The target is a bacterial two-component response regulator, or possibly just part of one. The site combines a helix with neighbouring strands and loops, and it presents both hydrophobic and charged side chains.

Target sequence: MKILVIEDEKELATDIVNYLTSGNYLCEVAYDFNSALEKISLYMYDCILLDLMLPGGDGFQILQELRSQNKQDGVIIISAKNALEDRIKGLNIGADDYLAKPFHHSELAARIHSVIRRKQFDSSNLIVFKELQIDLLSKTVTINSLPIILTRKEYQLLLFL

Starting design, a 63-residue minibinder: PPYEDLSEEERRRLDRVVSRYIERIYEKHRRKAGESVRWVRDGLYRAYDRHARAIYELFRDEL

Predicted structure:
Amino acid sequence: MKILVIEDEKELATDIVNYLTSGNYLCEVAYDFNSALEKISLYMYDCILLDLMLPGGDGFQILQELRSQNKQDGVIIISAKNALEDRIKGLNIGADDYLAKPFHHSELAARIHSVIRRKQFDSSNLIVFKELQIDLLSKTVTINSLPIILTRKEYQLLLFL
Amino acid sequence: PPYEDLSEEERRRLDRVVSRYIERIYEKHRRKAGESVRWVRDGLYRAYDRHARAIYELFRDEL
């Protein structure tokens, strides 16, 4: 799995790369707007970690460029911008997730895994088996639209179907 | 202990615990979801047969 880290703060970028590499991800880094544009135009990534605050340009434009080229790379916005309208804007442009700084490494890893898995499953968090539906994001289950109340172990057991 | 090293008594205990959870899912929902949840119960028993090692790991703390 190949990850692009778009982050101008070199210490944070190195910290992210070291953590993800220990989890068997192959990582590349772009430290500014122009380097990021070059890499996304030349290469494909399973997931892109995008900091919105970049020297040389607006990080939203990187996301817009990816989607204008019809690229299906997963995108997680990582930003100190916590305002609701920035999160909505990113998701409306086509980001797959939004993660506010500061964050734990385990949370970042979980979100990367979720985005990559969804892209492999037709970009859906919903598993359907006949009348049974499992929403992996909310961990909810329905049968013919009827909510099924499960304990954690019952839910985990159900996933073996 | 790894799944392969379970005694016969430990395997019977695992079967009992897993069956309890499967039947609980069925019993809680059979009144409203009827045939659909029966299909789920039967499917879970087949999944247990196919994935016993992984399901053991889910339930080992209850043995």

All structures and outcomes here are predictions from a structural model and have not been verified by experiment.

The target's helix contributes K153, E154, Q156, L157, L158 and F160, its strands F129, L132, V141 and I143, and its loops residues such as E131, L146 to T151, and L161. The binder meets them with two helices and the loop between. Positions up to 63 below are the binder's, and higher numbers are the target's. Each mutant is compared with the parent sequence, the best design up to that point.

The first mutant combines D42E and E62D on the binder's second helix. D42 has no stable contact with the target, while E62 forms a salt bridge with K153. The ranking is essentially unchanged, so the parent sequence stays. E42 makes no lasting contact either, and D62 keeps the bridge, although D61's bridge to K153 and V37's contact with I143 disappear. Either acid seems able to pair with the lysine.

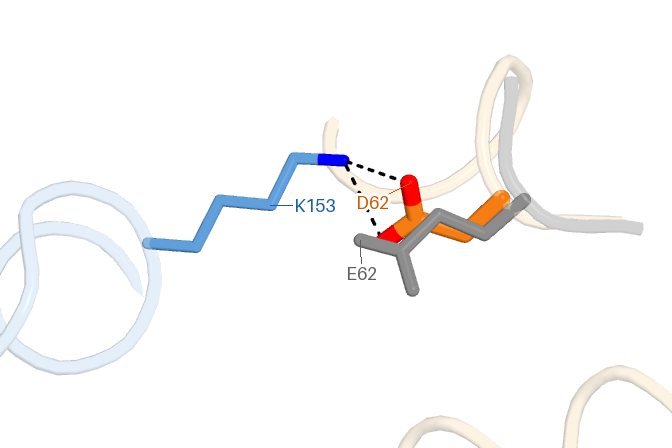
E62D beside K153, with the old side chain in gray, the new one in orange and target residues in blue. Each close-up shows one of several predicted models, with close polar atoms joined by dashes; the text goes by what most predictions agree on, which may be fewer bonds.

I25V and F59V shrink a hydrophobic residue on each helix: I25 rests against L150 and E154, and F59 against K153 and L157. This mutant ranks worse and is dropped. The model cannot place it reliably, but valine may be too short to fill one or both spaces.

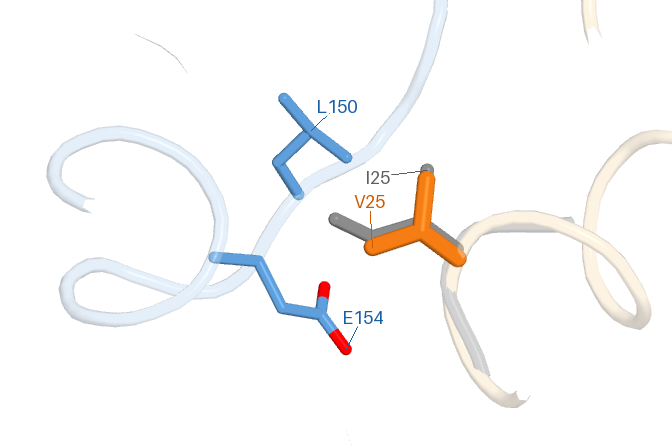
I25V with target residues L150 and E154.

Y21I replaces a tyrosine lying on K153 and E154, and G43S adds a side chain where glycine just grazes L161. Predicted affinity falls sharply, and no dependable pose emerges. Isoleucine may cover the long charged side chains less well than a flat ring, or serine may sit poorly beside the leucine.

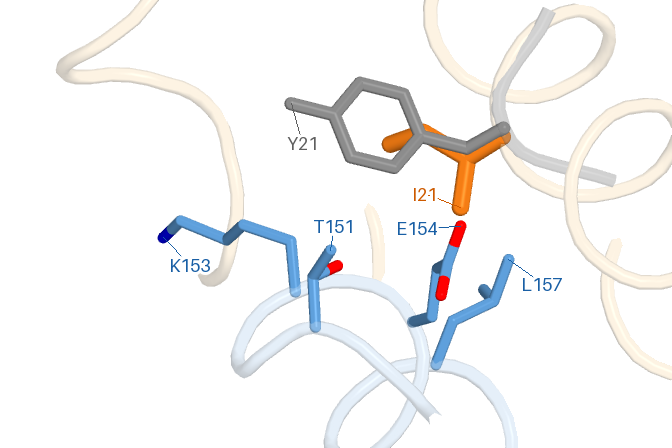
Y21I with target residues T151, K153, E154 and L157.

R24F removes the arginine that pairs with E154, while F59Y adds a hydroxyl to the ring on K153 and L157. The result ranks worse. F24 makes only marginal contact with E154, whereas Y59 keeps its packing and gains a hydrogen bond to the K153 backbone. The lost salt bridge is a plausible cause, though a cost from the hydroxyl cannot be excluded.

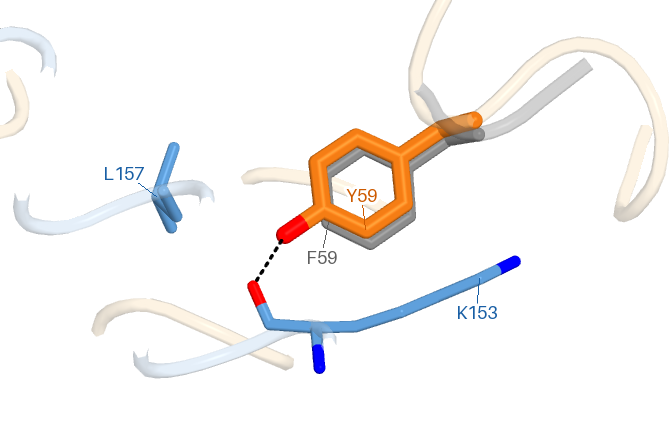
F59Y with target residues K153 and L157.

K32R, G43F and L44F come together. K32 leans on L146, G43 skims L161, and L44 nestles among L157, L158 and L161. The mutant ranks far worse, and its placement is uncertain. Adjacent new rings could crowd the target's leucines, although the arginine may also contribute.

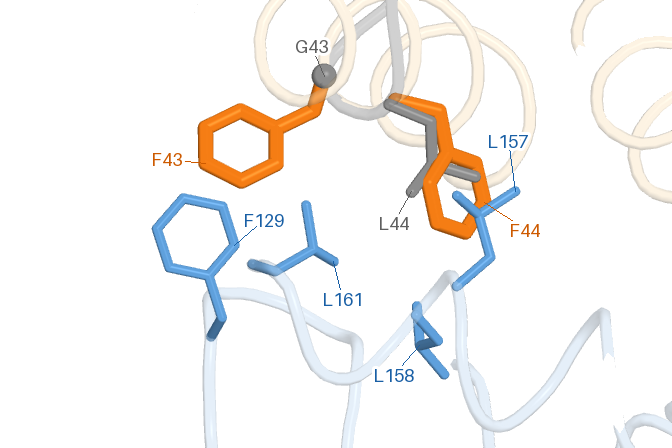
L44F and G43F with target residues F129, L157, L158 and L161.

K28I and S36Y change two polar contacts. K28 hydrogen bonds to the I149 backbone and pairs with E154, and S36, in the binder's loop, hydrogen bonds to E131. A large fall in predicted affinity follows, with no trustworthy pose. Isoleucine can make neither of the lysine's polar interactions, and tyrosine may be too bulky for the loop.

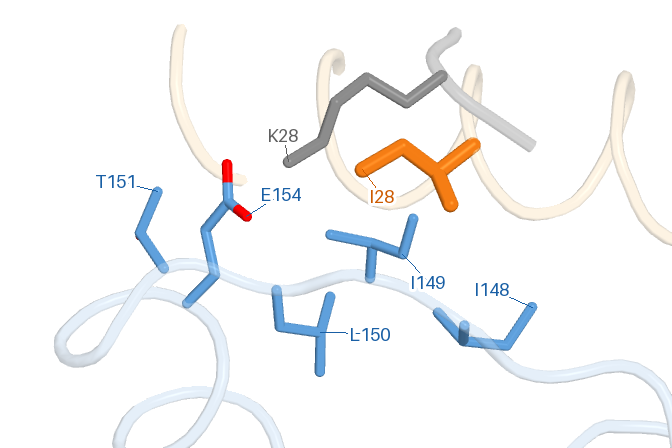
K28I overlaid on the earlier design's pose, with target residues I148, I149, L150, T151 and E154.

A47L and A54E enlarge two alanines that both touch F160. This pair ranks far worse, and the model finds no convincing arrangement. Small side chains probably let the binder's helix lie close to the ring, and glutamate also brings a charge to a nonpolar contact.

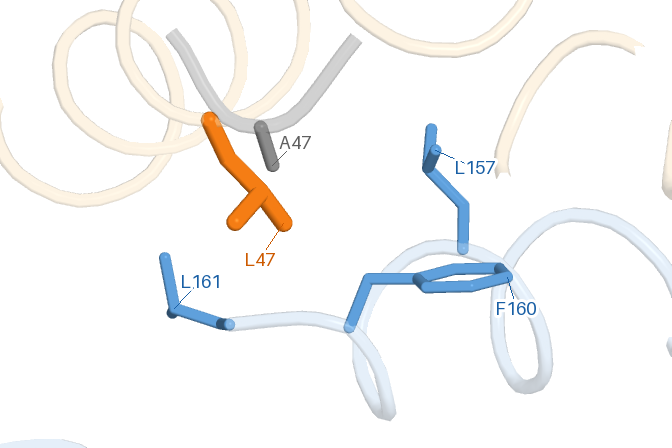
A47L with target residues L157, F160 and L161.

In the next mutant, I25R alters the contact with L150 and E154, and W39F the tryptophan spread across F129, K130 and L132. Predicted affinity falls steeply, leaving the pose unresolved. Although E154 is nearby, arginine may fit badly in a space suited to isoleucine, and phenylalanine offers less surface than tryptophan.

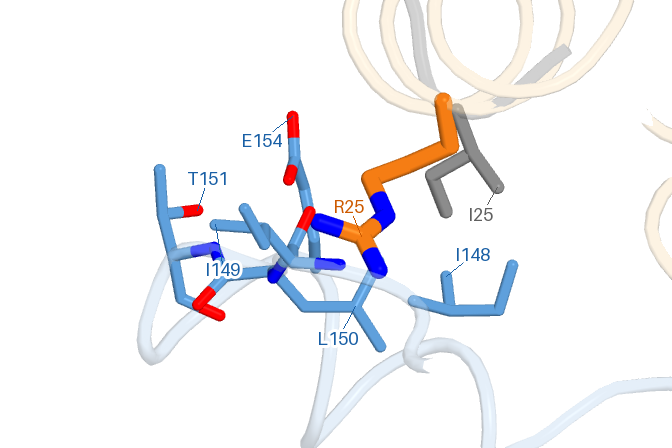
I25R overlaid on the earlier design's pose, with target residues I148, I149, L150, T151 and E154.

I22L, R24D and L44V affect a faint contact with L157, the salt bridge to E154, and the packing against L157, L158 and L161, respectively. Together they rank far worse and yield no reliable complex. Aspartate would be expected to repel E154, and valine has less reach than leucine, but their effects cannot be separated from each other or from I22L.

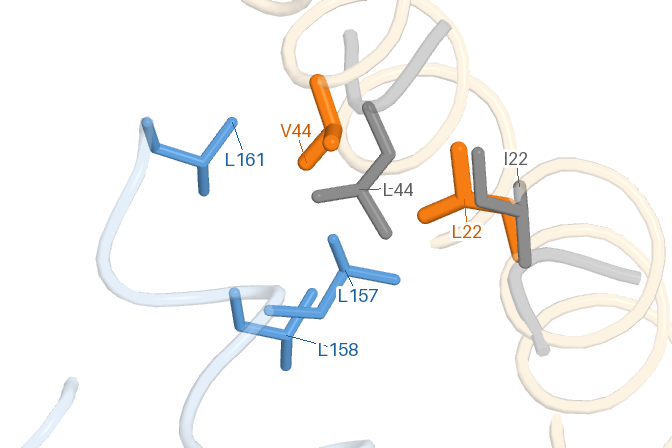
L44V and I22L with target residues L157, L158 and L161.

I25K puts a charge at the position touching L150 and E154, and A54I adds bulk where alanine meets F160. Again predicted affinity falls a long way, without a credible pose. The result fits a preference for isoleucine at 25, a small residue at 54, or both.

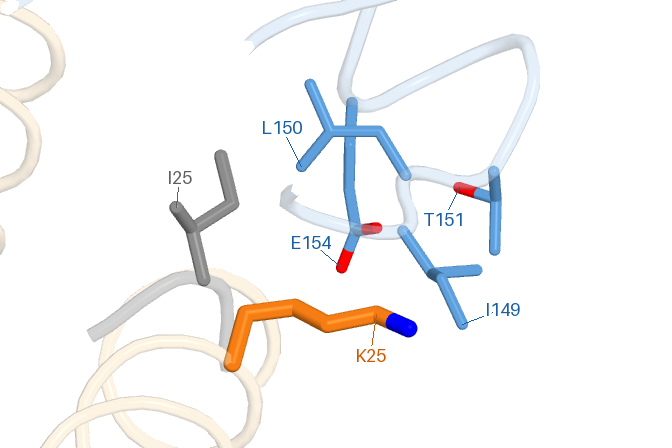
I25K with target residues I149, L150, T151 and E154.

K28Y exchanges the lysine that engages E154 and the I149 backbone, and V40I lengthens a valine in loose contact with L132, I143, L158 and L161. The mutant ranks better and becomes the parent sequence. Y28 lies against L150 and E154 and hydrogen bonds to the latter, while I40 still touches the target only lightly. Nearby, I25 shifts from L150 to L157, H29 gains I143, and K32 bonds to the P147 backbone. The hydrogen bonds from H29 to I149 and from S36 to E131 are lost. Improved packing may outweigh the lost polar contacts, but neither substitution can be credited alone.

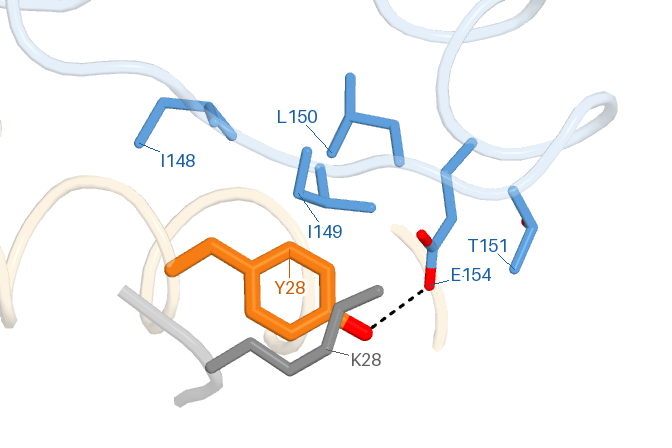
K28Y with target residues I148, I149, L150, T151 and E154.

I55F and E62T change the isoleucine on L157 and F160 and an acid paired with K153. The ranking is far worse, and the binder's position is indeterminate. The ring may overfill its space, and threonine, unlike the aspartate tried earlier, cannot form a salt bridge.

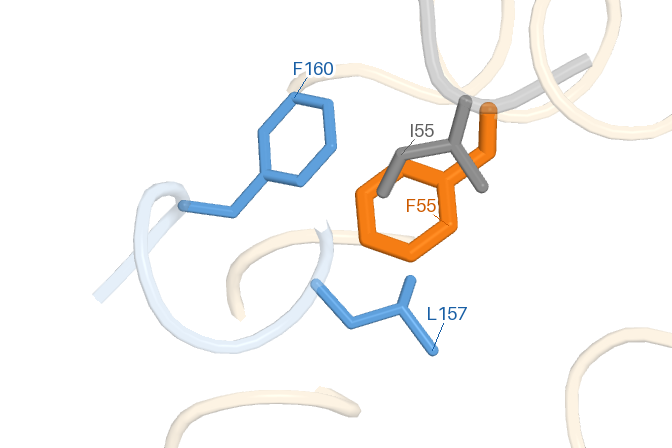
I55F with target residues L157 and F160.

Y28L, L58H and E62K replace the tyrosine on L150 and E154, the leucine on Q156 and L157, and the acid facing K153. Predicted affinity falls heavily, and the model settles on no clear pose. Lysine facing lysine is a likely penalty. Leucine also gives up the hydrogen bond to E154, and histidine makes a hydrophobic contact more polar.

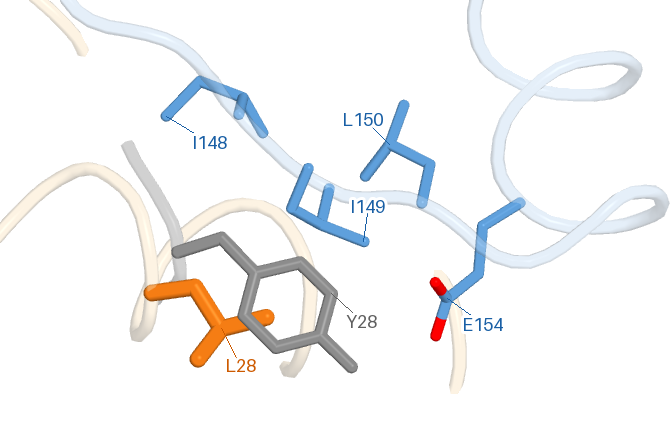
Y28L overlaid on the earlier design's pose, with target residues I148, I149, L150 and E154.

A47R extends an alanine touching F160, while I55V trims the isoleucine on L157 and F160. This mutant ranks far worse. R47 rests on F160 and hydrogen bonds to its backbone, and V55 keeps F160 but loses L157. The new bond evidently does not make up for the thinner packing, the added bulk and charge at 47, or both.

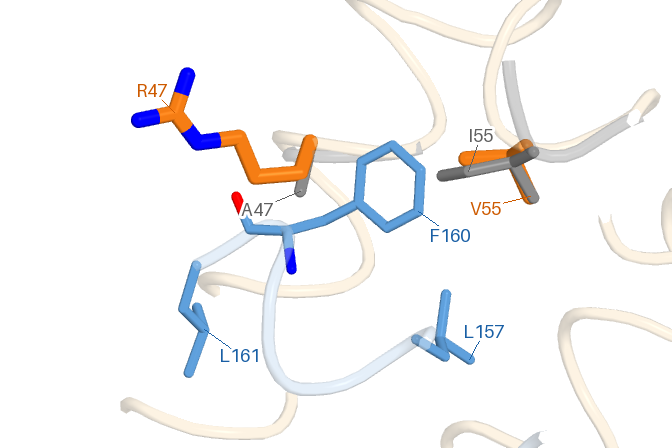
I55V and A47R with target residues L157, F160 and L161.

A33D changes an alanine against I143, and S36T a serine that now only brushes E131. Predicted affinity falls markedly, with no well-defined complex. A carboxylate pressed against isoleucine is a plausible cause, though threonine could also disturb the loop.

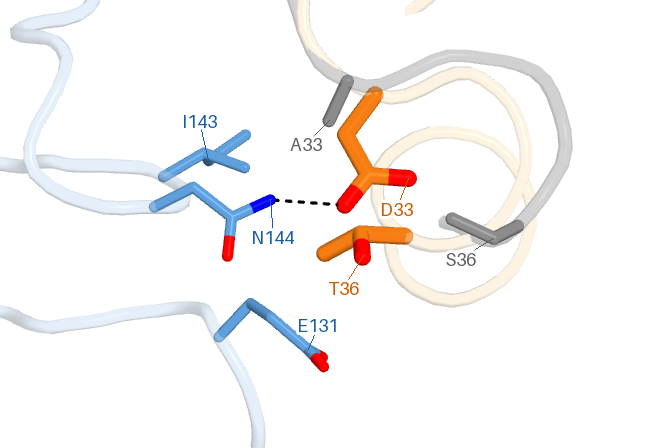
A33D and S36T with target residues E131, I143 and N144.

P1N, H29F and I40L follow. P1 has no persistent target contact, H29 lies on I143 and I148, and I40 grazes I143, L158 and L161. Predicted affinity rises, and all three substitutions enter the parent sequence. F29 keeps the histidine's partners and also reaches L132 and V141. N1 makes no stable contact, L40 touches L158 and L161 lightly, and V37 and W39 lose their packing on E131. A nonpolar ring filling this hydrophobic patch is the likeliest explanation, although H29F is not tested alone.

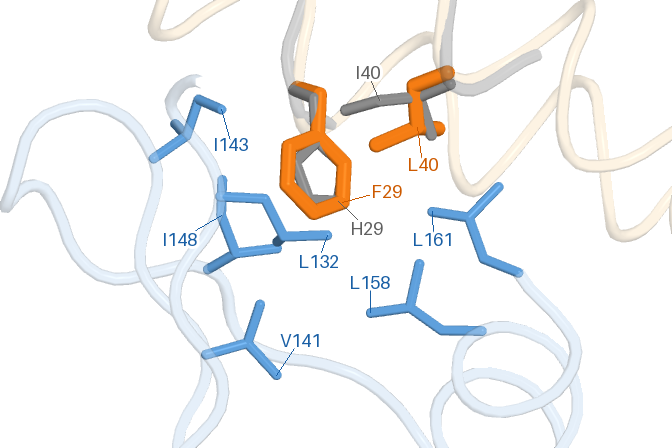
H29F and I40L with target residues L132, V141, I143, I148, L158 and L161.

F29W, L40Q and I55Y alter the ring among L132, V141, I143 and I148, the leucine near L158 and L161, and the isoleucine on L157 and F160. The combination ranks far worse and cannot be positioned with confidence. The larger rings may not fit, and glutamine brings an amide into nonpolar surroundings.

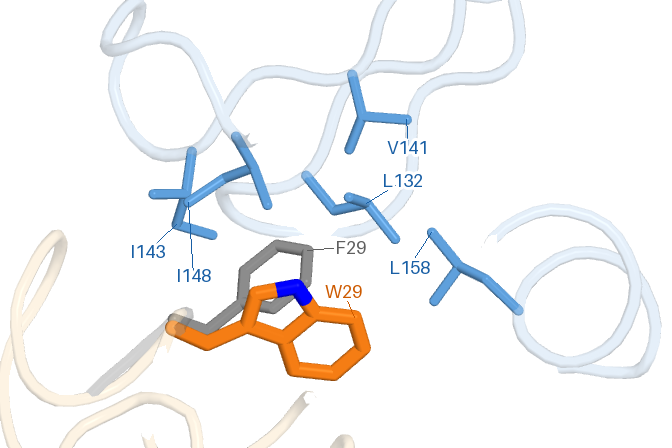
F29W overlaid on the earlier design's pose, with target residues L132, V141, I143, I148 and L158.

Y28K restores lysine in place of the tyrosine on L150 and E154, and L58I reshapes the residue on Q156 and L157. The mutant ranks better and is adopted as the parent sequence. K28 regains its salt bridge to E154 and its bond to the I149 backbone. I58 keeps Q156 and exchanges L157 for K153 and F160, while L40 now sits firmly on L161. Either the polar contacts or the new packing could account for the gain. Both directions of the lysine-tyrosine swap appear in improved mutants, so the accompanying substitutions or the changed surroundings probably matter.

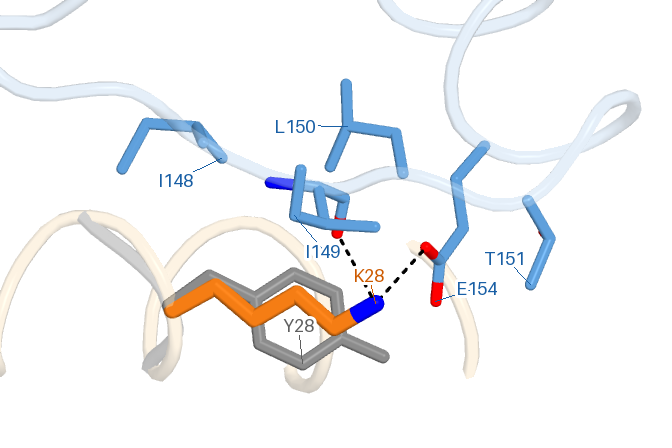
Y28K with target residues I148, I149, L150, T151 and E154.

V37R replaces a loop valine on I143, and G43W the glycine that skims L161. Predicted affinity falls, so the parent sequence is kept. R37 retains I143 and forms a salt bridge with E131, and W43 lies against F129 and L161. These added contacts do not explain the decline.

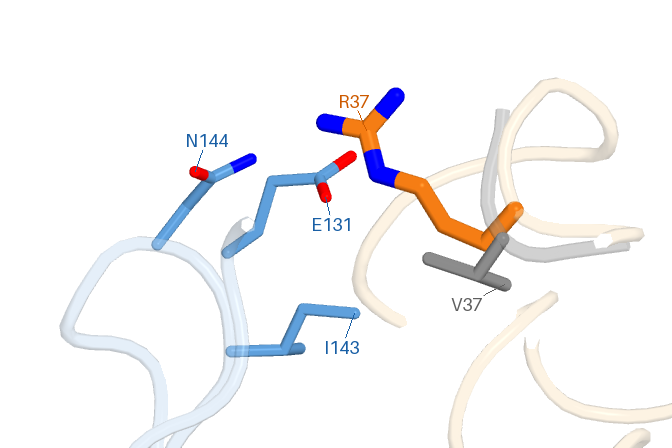
V37R, with the old binder overlaid on the new pose, beside target residues E131, I143 and N144.

The best design overall is the one reached with Y28K and L58I: NPYEDLSEEERRRLDRVVSRYIERIYEKFRRKAGESVRWLRDGLYRAYDRHARAIYEIFRDEL

It ranks far better than the start and has a confidently predicted interface. Its net substitutions are P1N, H29F, V40L and L58I, with position 28 back at lysine.

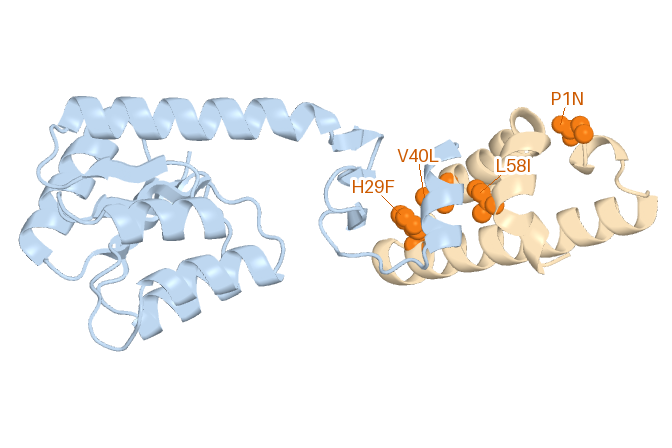
The final complex, with the target in pale blue, the binder in pale orange and side chains that differ from the start as orange spheres.

For this target, the predictions favor closely fitted hydrophobic packing flanked by complementary charges, though every substitution was judged in combination with others. On the strand side, they favor phenylalanine at binder position 29 against L132, V141, I143 and I148, tryptophan at 39 over F129 and L132, and small nonpolar residues at 33 and 37 on I143. Around the target's helix, they favor medium aliphatic side chains at 25, 40, 44, 55 and 58, aromatic rings at 21 and 59, and alanines at 47 and 54 beside F160. The target's E154 is best met by arginine at 24 and lysine at 28, with tyrosine a workable alternative at 28, and its K153 by acids at 61 and 62.

The predictions argue against placing like charges opposite E154 or K153, putting charged residues at 25 or 33, resizing 44 or 55, and adding bulk at 43, 47 or 54. An extra hydrogen bond or salt bridge is not enough to improve a design, since several mutants gain one and still rank worse.